# Nanobody mutations against a RelE/ParE family toxin

The target was a type II toxin-antitoxin system RelE/ParE family toxin from Prevotellaceae.

Target sequence: MELRWLPFASEQLRADMQYVVDNFGEITAKKSLRRILDKVNELRKNPDIGIWDKKFSSDGIKVRHLNIGPNMVFYLIDRYEVVVIAVMHCKQSSYVINRAIRYALKNFFES

Starting nanobody (VHH), numbered sequentially: EVQLVESGGGLVQAGGSLRLSCVASGITGPTDWMAWYRQPPGNERDWVATIIDRIAVYADSVKGRFTVSRDNAKNTLYLQMNSLEPEDTATYYCWDPTRNIWGQGTLVTVSS

A model of the two together, with the target as the first chain:
Amino acid sequence: MELRWLPFASEQLRADMQYVVDNFGEITAKKSLRRILDKVNELRKNPDIGIWDKKFSSDGIKVRHLNIGPNMVFYLIDRYEVVVIAVMHCKQSSYVINRAIRYALKNFFES
Amino acid sequence: EVQLVESGGGLVQAGGSLRLSCVASGITGPTDWMAWYRQPPGNERDWVATIIDRIAVYADSVKGRFTVSRDNAKNTLYLQMNSLEPEDTATYYCWDPTRNIWGQGTLVTVSS
Repeated sequence: MELRWLPFASEQLRADMQYVVDNFGEITAKKSLRRILDKVNELRKNPDIGIWDKKFSSDGIKVRHLNIGPNMVFYLIDRYEVVVIAVMHCKQSSYVINRAIRYALKNFFES
Repeated sequence: EVQLVESGGGLVQAGGSLRLSCVASGITGPTDWMAWYRQPPGNERDWVATIIDRIAVYADSVKGRFTVSRDNAKNTLYLQMNSLEPEDTATYYCWDPTRNIWGQGTLVTVSS
């Protein structure tokens, strides 16, 4: 399957990596980034490995996420592509996460 | 029209070096995140390296030999390849994950 990242998710990943650099150093950031990219790349062959997010899913749209260390990577499957829609931290409140995912889905469908 | 164009491929002896370029044209907005992939003859496309802002990560098979960099003023991504081995023979592609755009590729052949 093809893989792409919504601009929203790309910016979240970029900001997270900059935060890790600033607080934990570049070596830690490289390890974290490598881990995230490796796991997300598995979605090209195995798009169903993520945890199903029933509350964000509807007819014809399945939302899933991966847990990768402290990061939650949310994605959906659309026809022949996997689309990463958000990157969230596990310590963020459910309110913040839910709002971000709904924002990401709105932007995806309105694009 | 948004395009990625690779260049700098060619024939090189084992132990040699090449520098690949990927020029982005027609892109408005940031290219903070770019990647290099390669496809050996008759095989699947393999990840080589990724750069996000200033953070670069590499596949184990190329770490220490390859360096990714970019020039944001020129919208150009580079791959410096040193200590080339015959196993590095492949068509090299750049990829923009946010736009899901691939270049057409540039062939690198490493002879023993």

All structures and binding changes here were computed, not measured in the lab.

## P97R

Mutant P97R showed a large loss in predicted affinity. The binder's Pro97, in CDR3, had formed a backbone-to-backbone hydrogen bond with target Trp5. Arginine hydrogen-bonded to the target's Trp5 and Leu6 backbone and to Ser10, but binder Trp33, Ile52 and Asp53 each lost some packing. New contacts, including some in the framework, apparently could not replace the original fit.

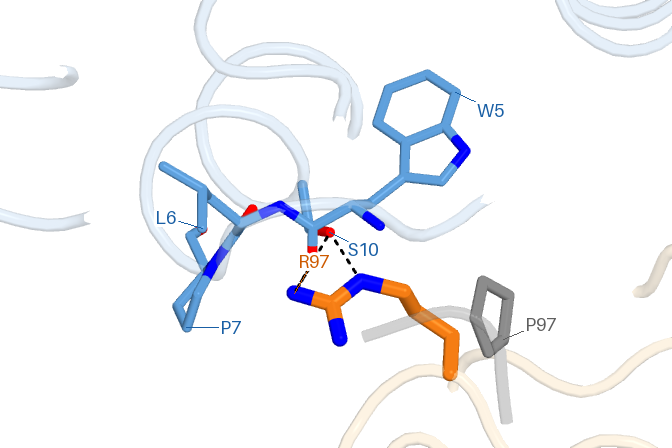
P97R beside target Trp5, Leu6, Pro7 and Ser10, with the old side chain gray, the new one orange and target residues blue. The close-ups each come from a single predicted structure, whose polar contacts are dashed; the text follows the consensus of the predictions, so the two can differ.

## W33F

W33F was predicted to bind more strongly than the starting design and became the baseline. In CDR1, tryptophan had packed against target Trp5, Ser10, Leu13 and Leu37, and phenylalanine kept all but Leu37. The smaller ring may have fitted this mostly hydrophobic patch better, though the contacts alone did not explain the gain.

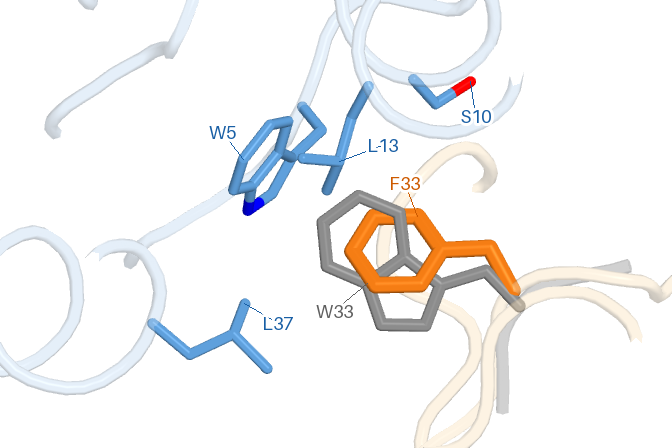
W33F with target Trp5, Ser10, Leu13 and Leu37.

## T98R

T98R left predicted affinity about as it was. In the baseline, the binder's CDR3 residue Thr98 only grazed target Trp5, Leu6, Pro7 and Ser10. Arginine packed against Ser10 and hydrogen-bonded to it, while binder Phe33 lost its packing on target Leu13. The two effects may have cancelled, and threonine stayed.

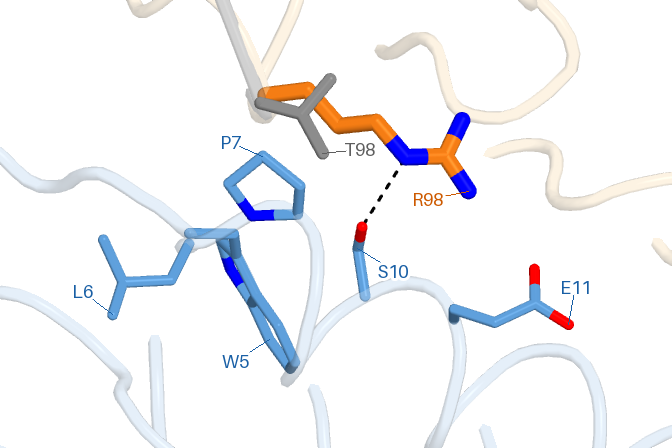
T98R with target Trp5, Leu6, Pro7, Ser10 and Glu11.

## Y58R

Introduced into the baseline, Y58R roughly preserved modelled binding and was not kept. This CDR2 position hydrogen-bonded to target Arg34 through its backbone both before and after, which probably explained why the side chain mattered little.

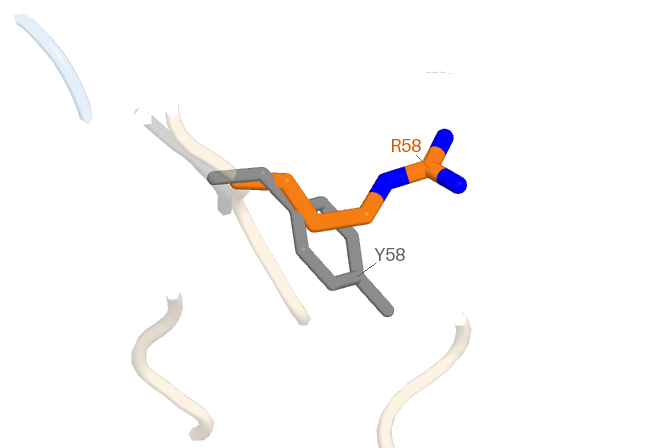
Y58R, with no target residue near enough to be drawn.

## P97F

Mutant P97F gave a steep drop in computed affinity. Phenylalanine still packed on target Trp5, but proline's backbone bond to that residue gave way to one with Ser10. Binder Phe33 lost its contact with target Trp5, and binder Asp53 its salt bridge to target Arg14, despite new contacts from binder Asp32 and Ile52. As with arginine, a large side chain seemed to disturb a backbone pairing that compact, rigid proline supported.

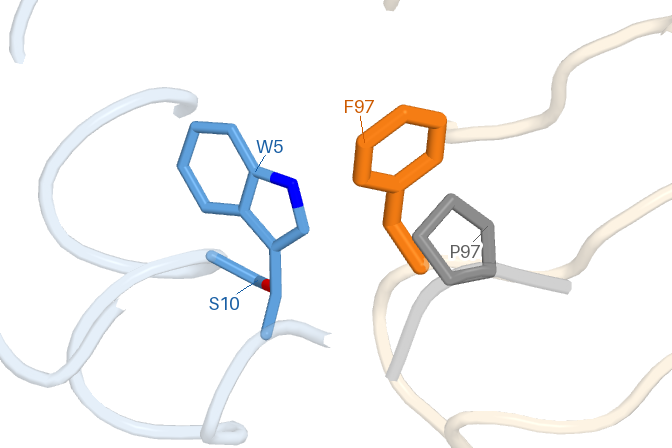
P97F with target Trp5 and Ser10.

## T50D

Against the baseline, T50D was predicted to bind more weakly. Both threonine and aspartate at this CDR2 position packed on target Leu37. The likely cost was placing a charge against a hydrophobic side chain that offered no compensating partner.

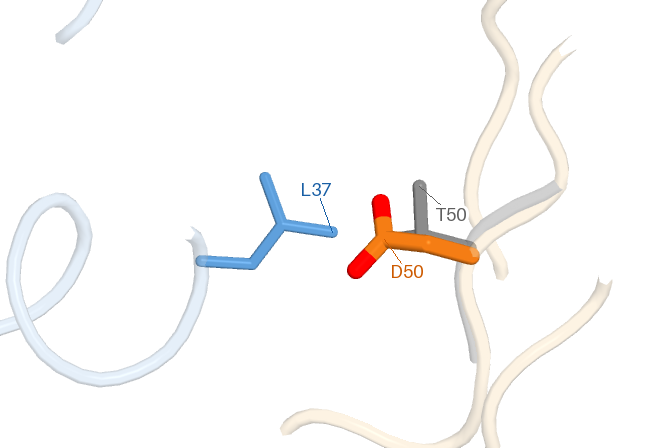
T50D with target Leu37.

## N100M

N100M sharply weakened predicted affinity. Methionine packed on target Arg4, as the CDR3 asparagine had, but binder Trp95 lost its packing on target Leu3. A nonpolar side chain may have been poorly suited to this charged stretch of target strand.

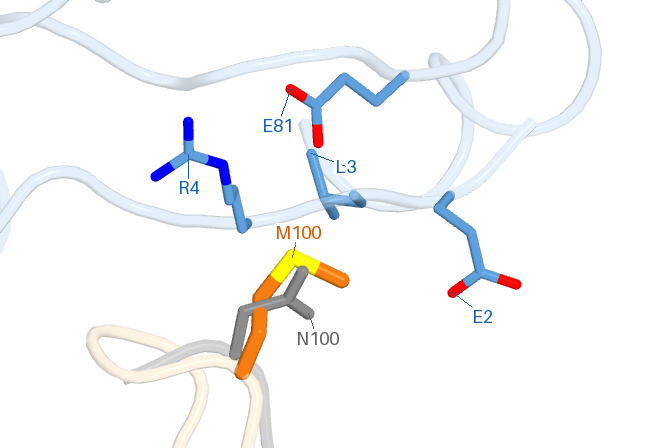
N100M with target Glu2, Leu3, Arg4 and Glu81.

## A59S

The A59S mutation left modelled binding essentially intact and was not carried forward. Alanine and serine at this CDR2 position both only brushed target Arg34, so the added hydroxyl apparently had little to contribute.

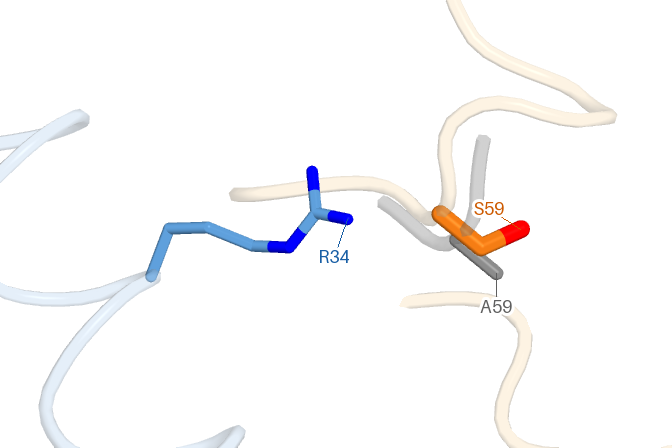
A59S with target Arg34.

## N100Y

Mutant N100Y showed a loss in predicted affinity. Tyrosine kept asparagine's packing on target Arg4 and added packing and a hydrogen bond with target Glu2. These contacts did not account for the loss, although the polar hydroxyl may explain why it was milder than with methionine.

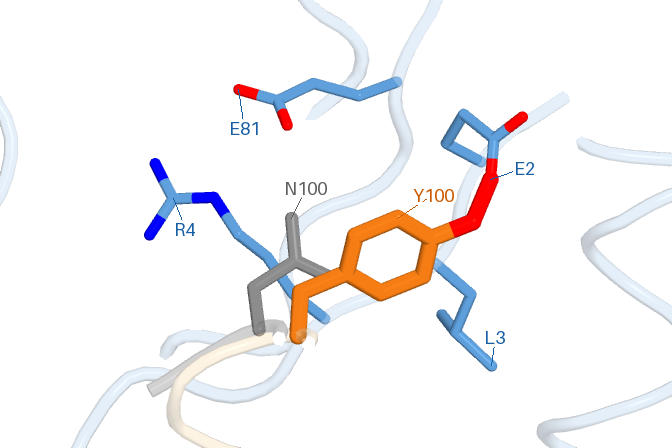
N100Y with target Glu2, Leu3, Arg4 and Glu81.

## D53S

D53S was about equivalent to the baseline in predicted binding. The binder's Asp53, in CDR2, had packed on target Arg14 and formed a salt bridge with it, whereas serine scarcely reached it. The bridge therefore seemed dispensable, perhaps because water competes well for such charges. Aspartate was retained.

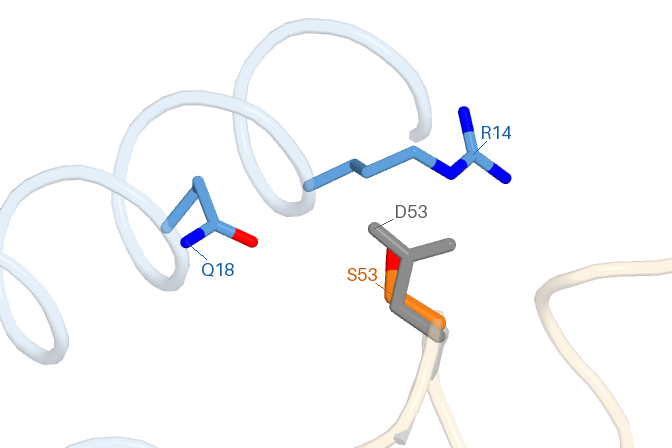
D53S with target Arg14 and Gln18.

## A56K

A56K had no appreciable effect on computed affinity, and alanine stayed. Both residues at this CDR2 position had only marginal contact with target Lys30, suggesting that the added positive charge could stay clear of the interface.

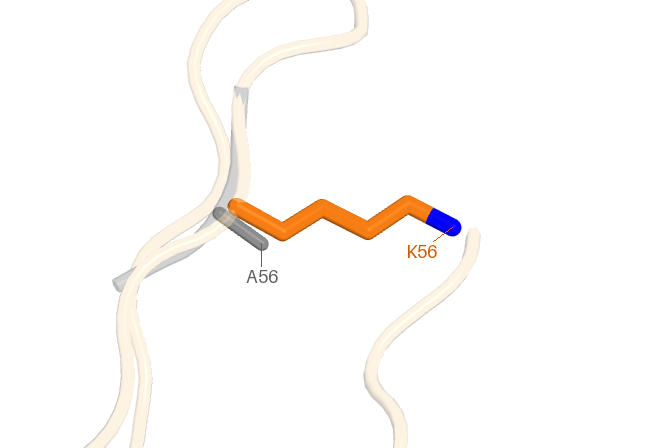
A56K, with no target residue close enough to be drawn.

## I52S

Built into the baseline, I52S greatly loosened modelled binding. The CDR2 isoleucine had packed on target Leu13, Arg14 and Leu33, while serine made only glancing contact with the last two. The small polar side chain probably left a hydrophobic patch on the target's helices unfilled.

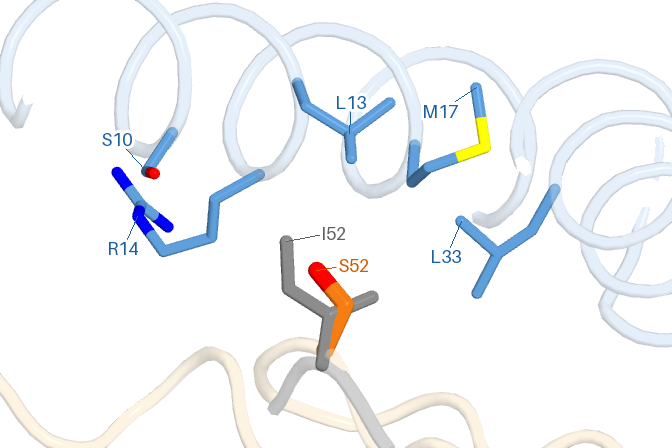
I52S with target Ser10, Leu13, Arg14, Met17 and Leu33.

## N100H

Mutant N100H showed no real change in predicted affinity. Histidine kept the packing on target Arg4, added packing on Glu2 and hydrogen-bonded to the Leu3 backbone. Binder Thr98 also gained a hydrogen bond to target Ser10. A compact polar ring seemed an adequate substitute, but asparagine remained in the baseline.

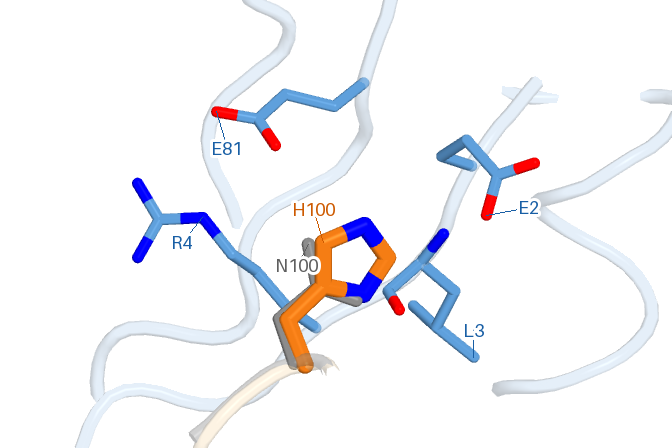
N100H with target Glu2, Leu3, Arg4 and Glu81.

## N100L

Relative to the baseline, N100L was much weaker in predicted binding. Leucine still packed on target Arg4, but binder Pro97 lost its packing on target Trp5. Because leucine is close to asparagine in size, this pointed to a need for polarity, consistent with the methionine result.

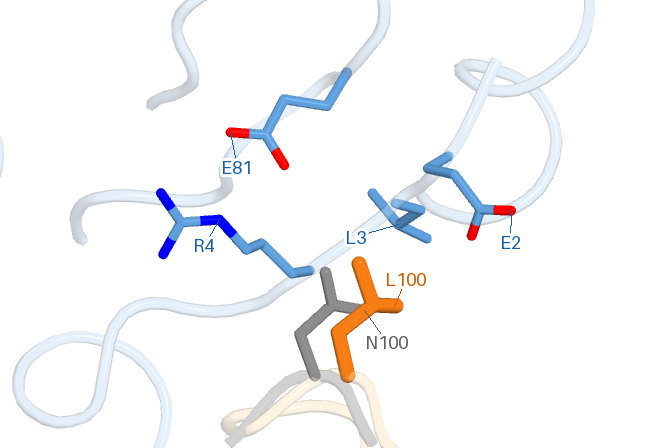
N100L with target Glu2, Leu3, Arg4 and Glu81.

## V57F

V57F severely weakened predicted affinity. The CDR2 valine had nestled against target Lys30, Leu33 and Arg34. The mutant could not be placed reliably on the target, so its contacts were unknown. The ring may simply have been too large to fit against this helix.

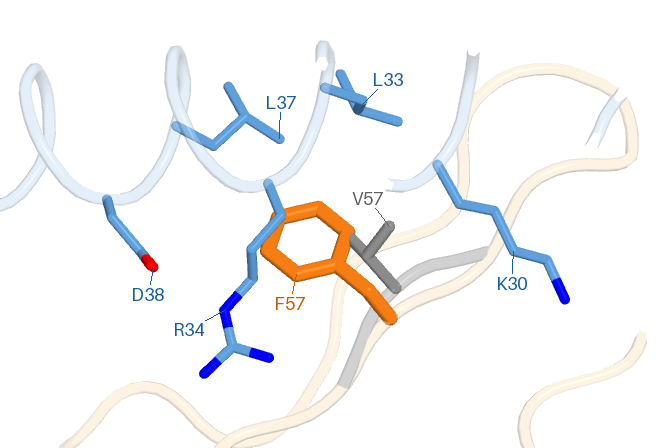
V57F with target Lys30, Leu33, Arg34, Leu37 and Asp38.

## T98F

The T98F mutation loosened modelled binding substantially. Phenylalanine packed on target Pro7 and Ser10, which threonine had touched only lightly, so lost contact was not the explanation. Since the large but flexible, polar arginine was tolerated here, the ring's rigidity or inability to hydrogen-bond may have been responsible.

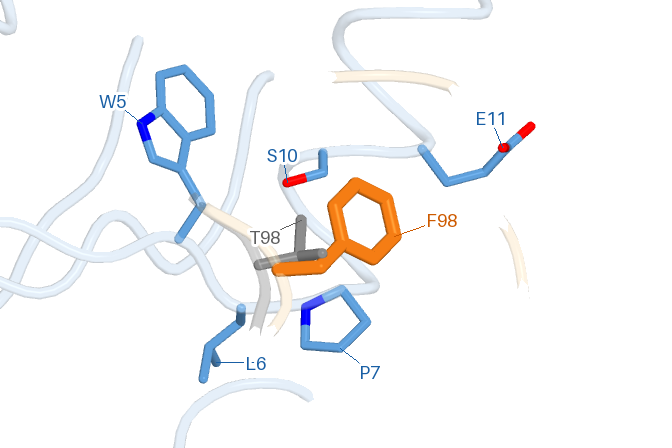
T98F with target Trp5, Leu6, Pro7, Ser10 and Glu11.

## D32I

Mutant D32I showed a gain in predicted affinity and joined W33F in the baseline. The binder's Asp32, in CDR1, had sat near the similarly charged target Glu11. Isoleucine removed that likely repulsion and packed on target Arg14. In the binder's CDR3, Trp95 also gained packing on target Arg44, and Thr98 and Asn100 hydrogen-bonded to target Ser10 and Glu2, respectively. Charge relief and closer packing may both have helped.

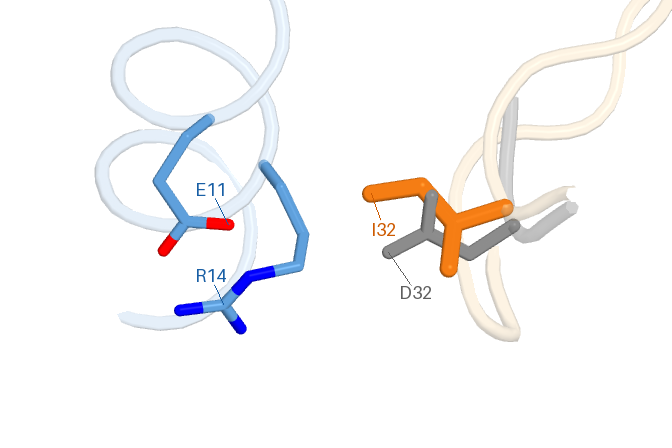
D32I with target Glu11 and Arg14.

## I52V

I52V was comparable to the new baseline in predicted binding and was not adopted. Valine preserved isoleucine's packing on target Leu13, Arg14 and Leu33. Taken with the serine result, this suggested that a branched hydrophobic side chain mattered more than the extra carbon.

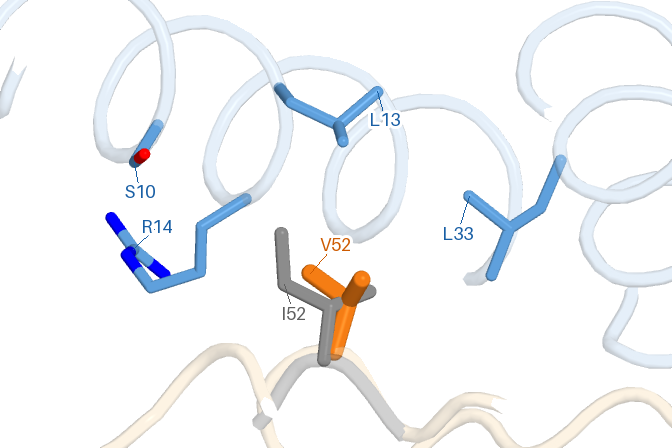
I52V with target Ser10, Leu13, Arg14 and Leu33.

## Final design: W33F and D32I

The best design carried W33F and D32I. It was predicted to bind far better than the starting nanobody, and its interface was modelled with confidence.

Final sequence: EVQLVESGGGLVQAGGSLRLSCVASGITGPTIFMAWYRQPPGNERDWVATIIDRIAVYADSVKGRFTVSRDNAKNTLYLQMNSLEPEDTATYYCWDPTRNIWGQGTLVTVSS

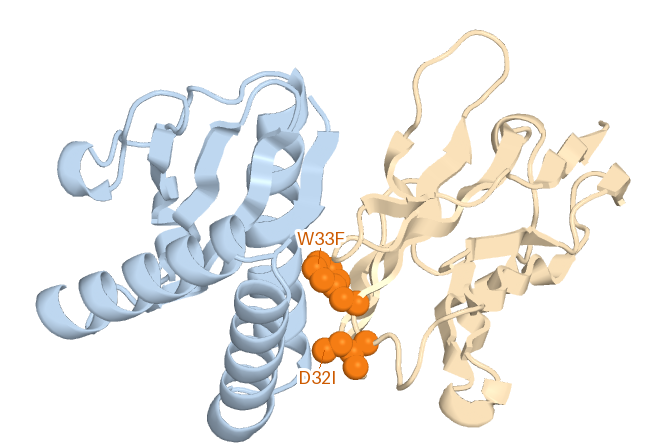
The final complex, with the target pale blue, the binder pale orange and side chains that differ from the start as orange spheres.

## What the predictions favored

The predictions favored hydrophobic side chains of the right size against the target's helices. In the final model, binder Phe33 covered target Trp5, Leu13 and Leu37. Binder position 52 needed a residue such as isoleucine or valine against target Leu13, Arg14 and Leu33, and position 57 suited valine against target Lys30 and Leu33. Near target Glu11 and Arg14, isoleucine was preferred to aspartate at binder position 32.

Along the target's first strand, the predictions favored binder Pro97, paired with the backbone of target Trp5, and a compact polar residue, asparagine or histidine, at binder position 100 beside target Glu2 and Arg4. Binder position 98 accepted threonine or arginine near target Ser10. Positions 53, 56, 58 and 59 on the binder each tolerated the one substitution tried.

The binder changes to avoid were serine at 52, aspartate at 50, phenylalanine at 57 or 98, large residues at 97, and methionine, leucine or tyrosine at 100. Extra contacts alone did not reliably improve predicted binding.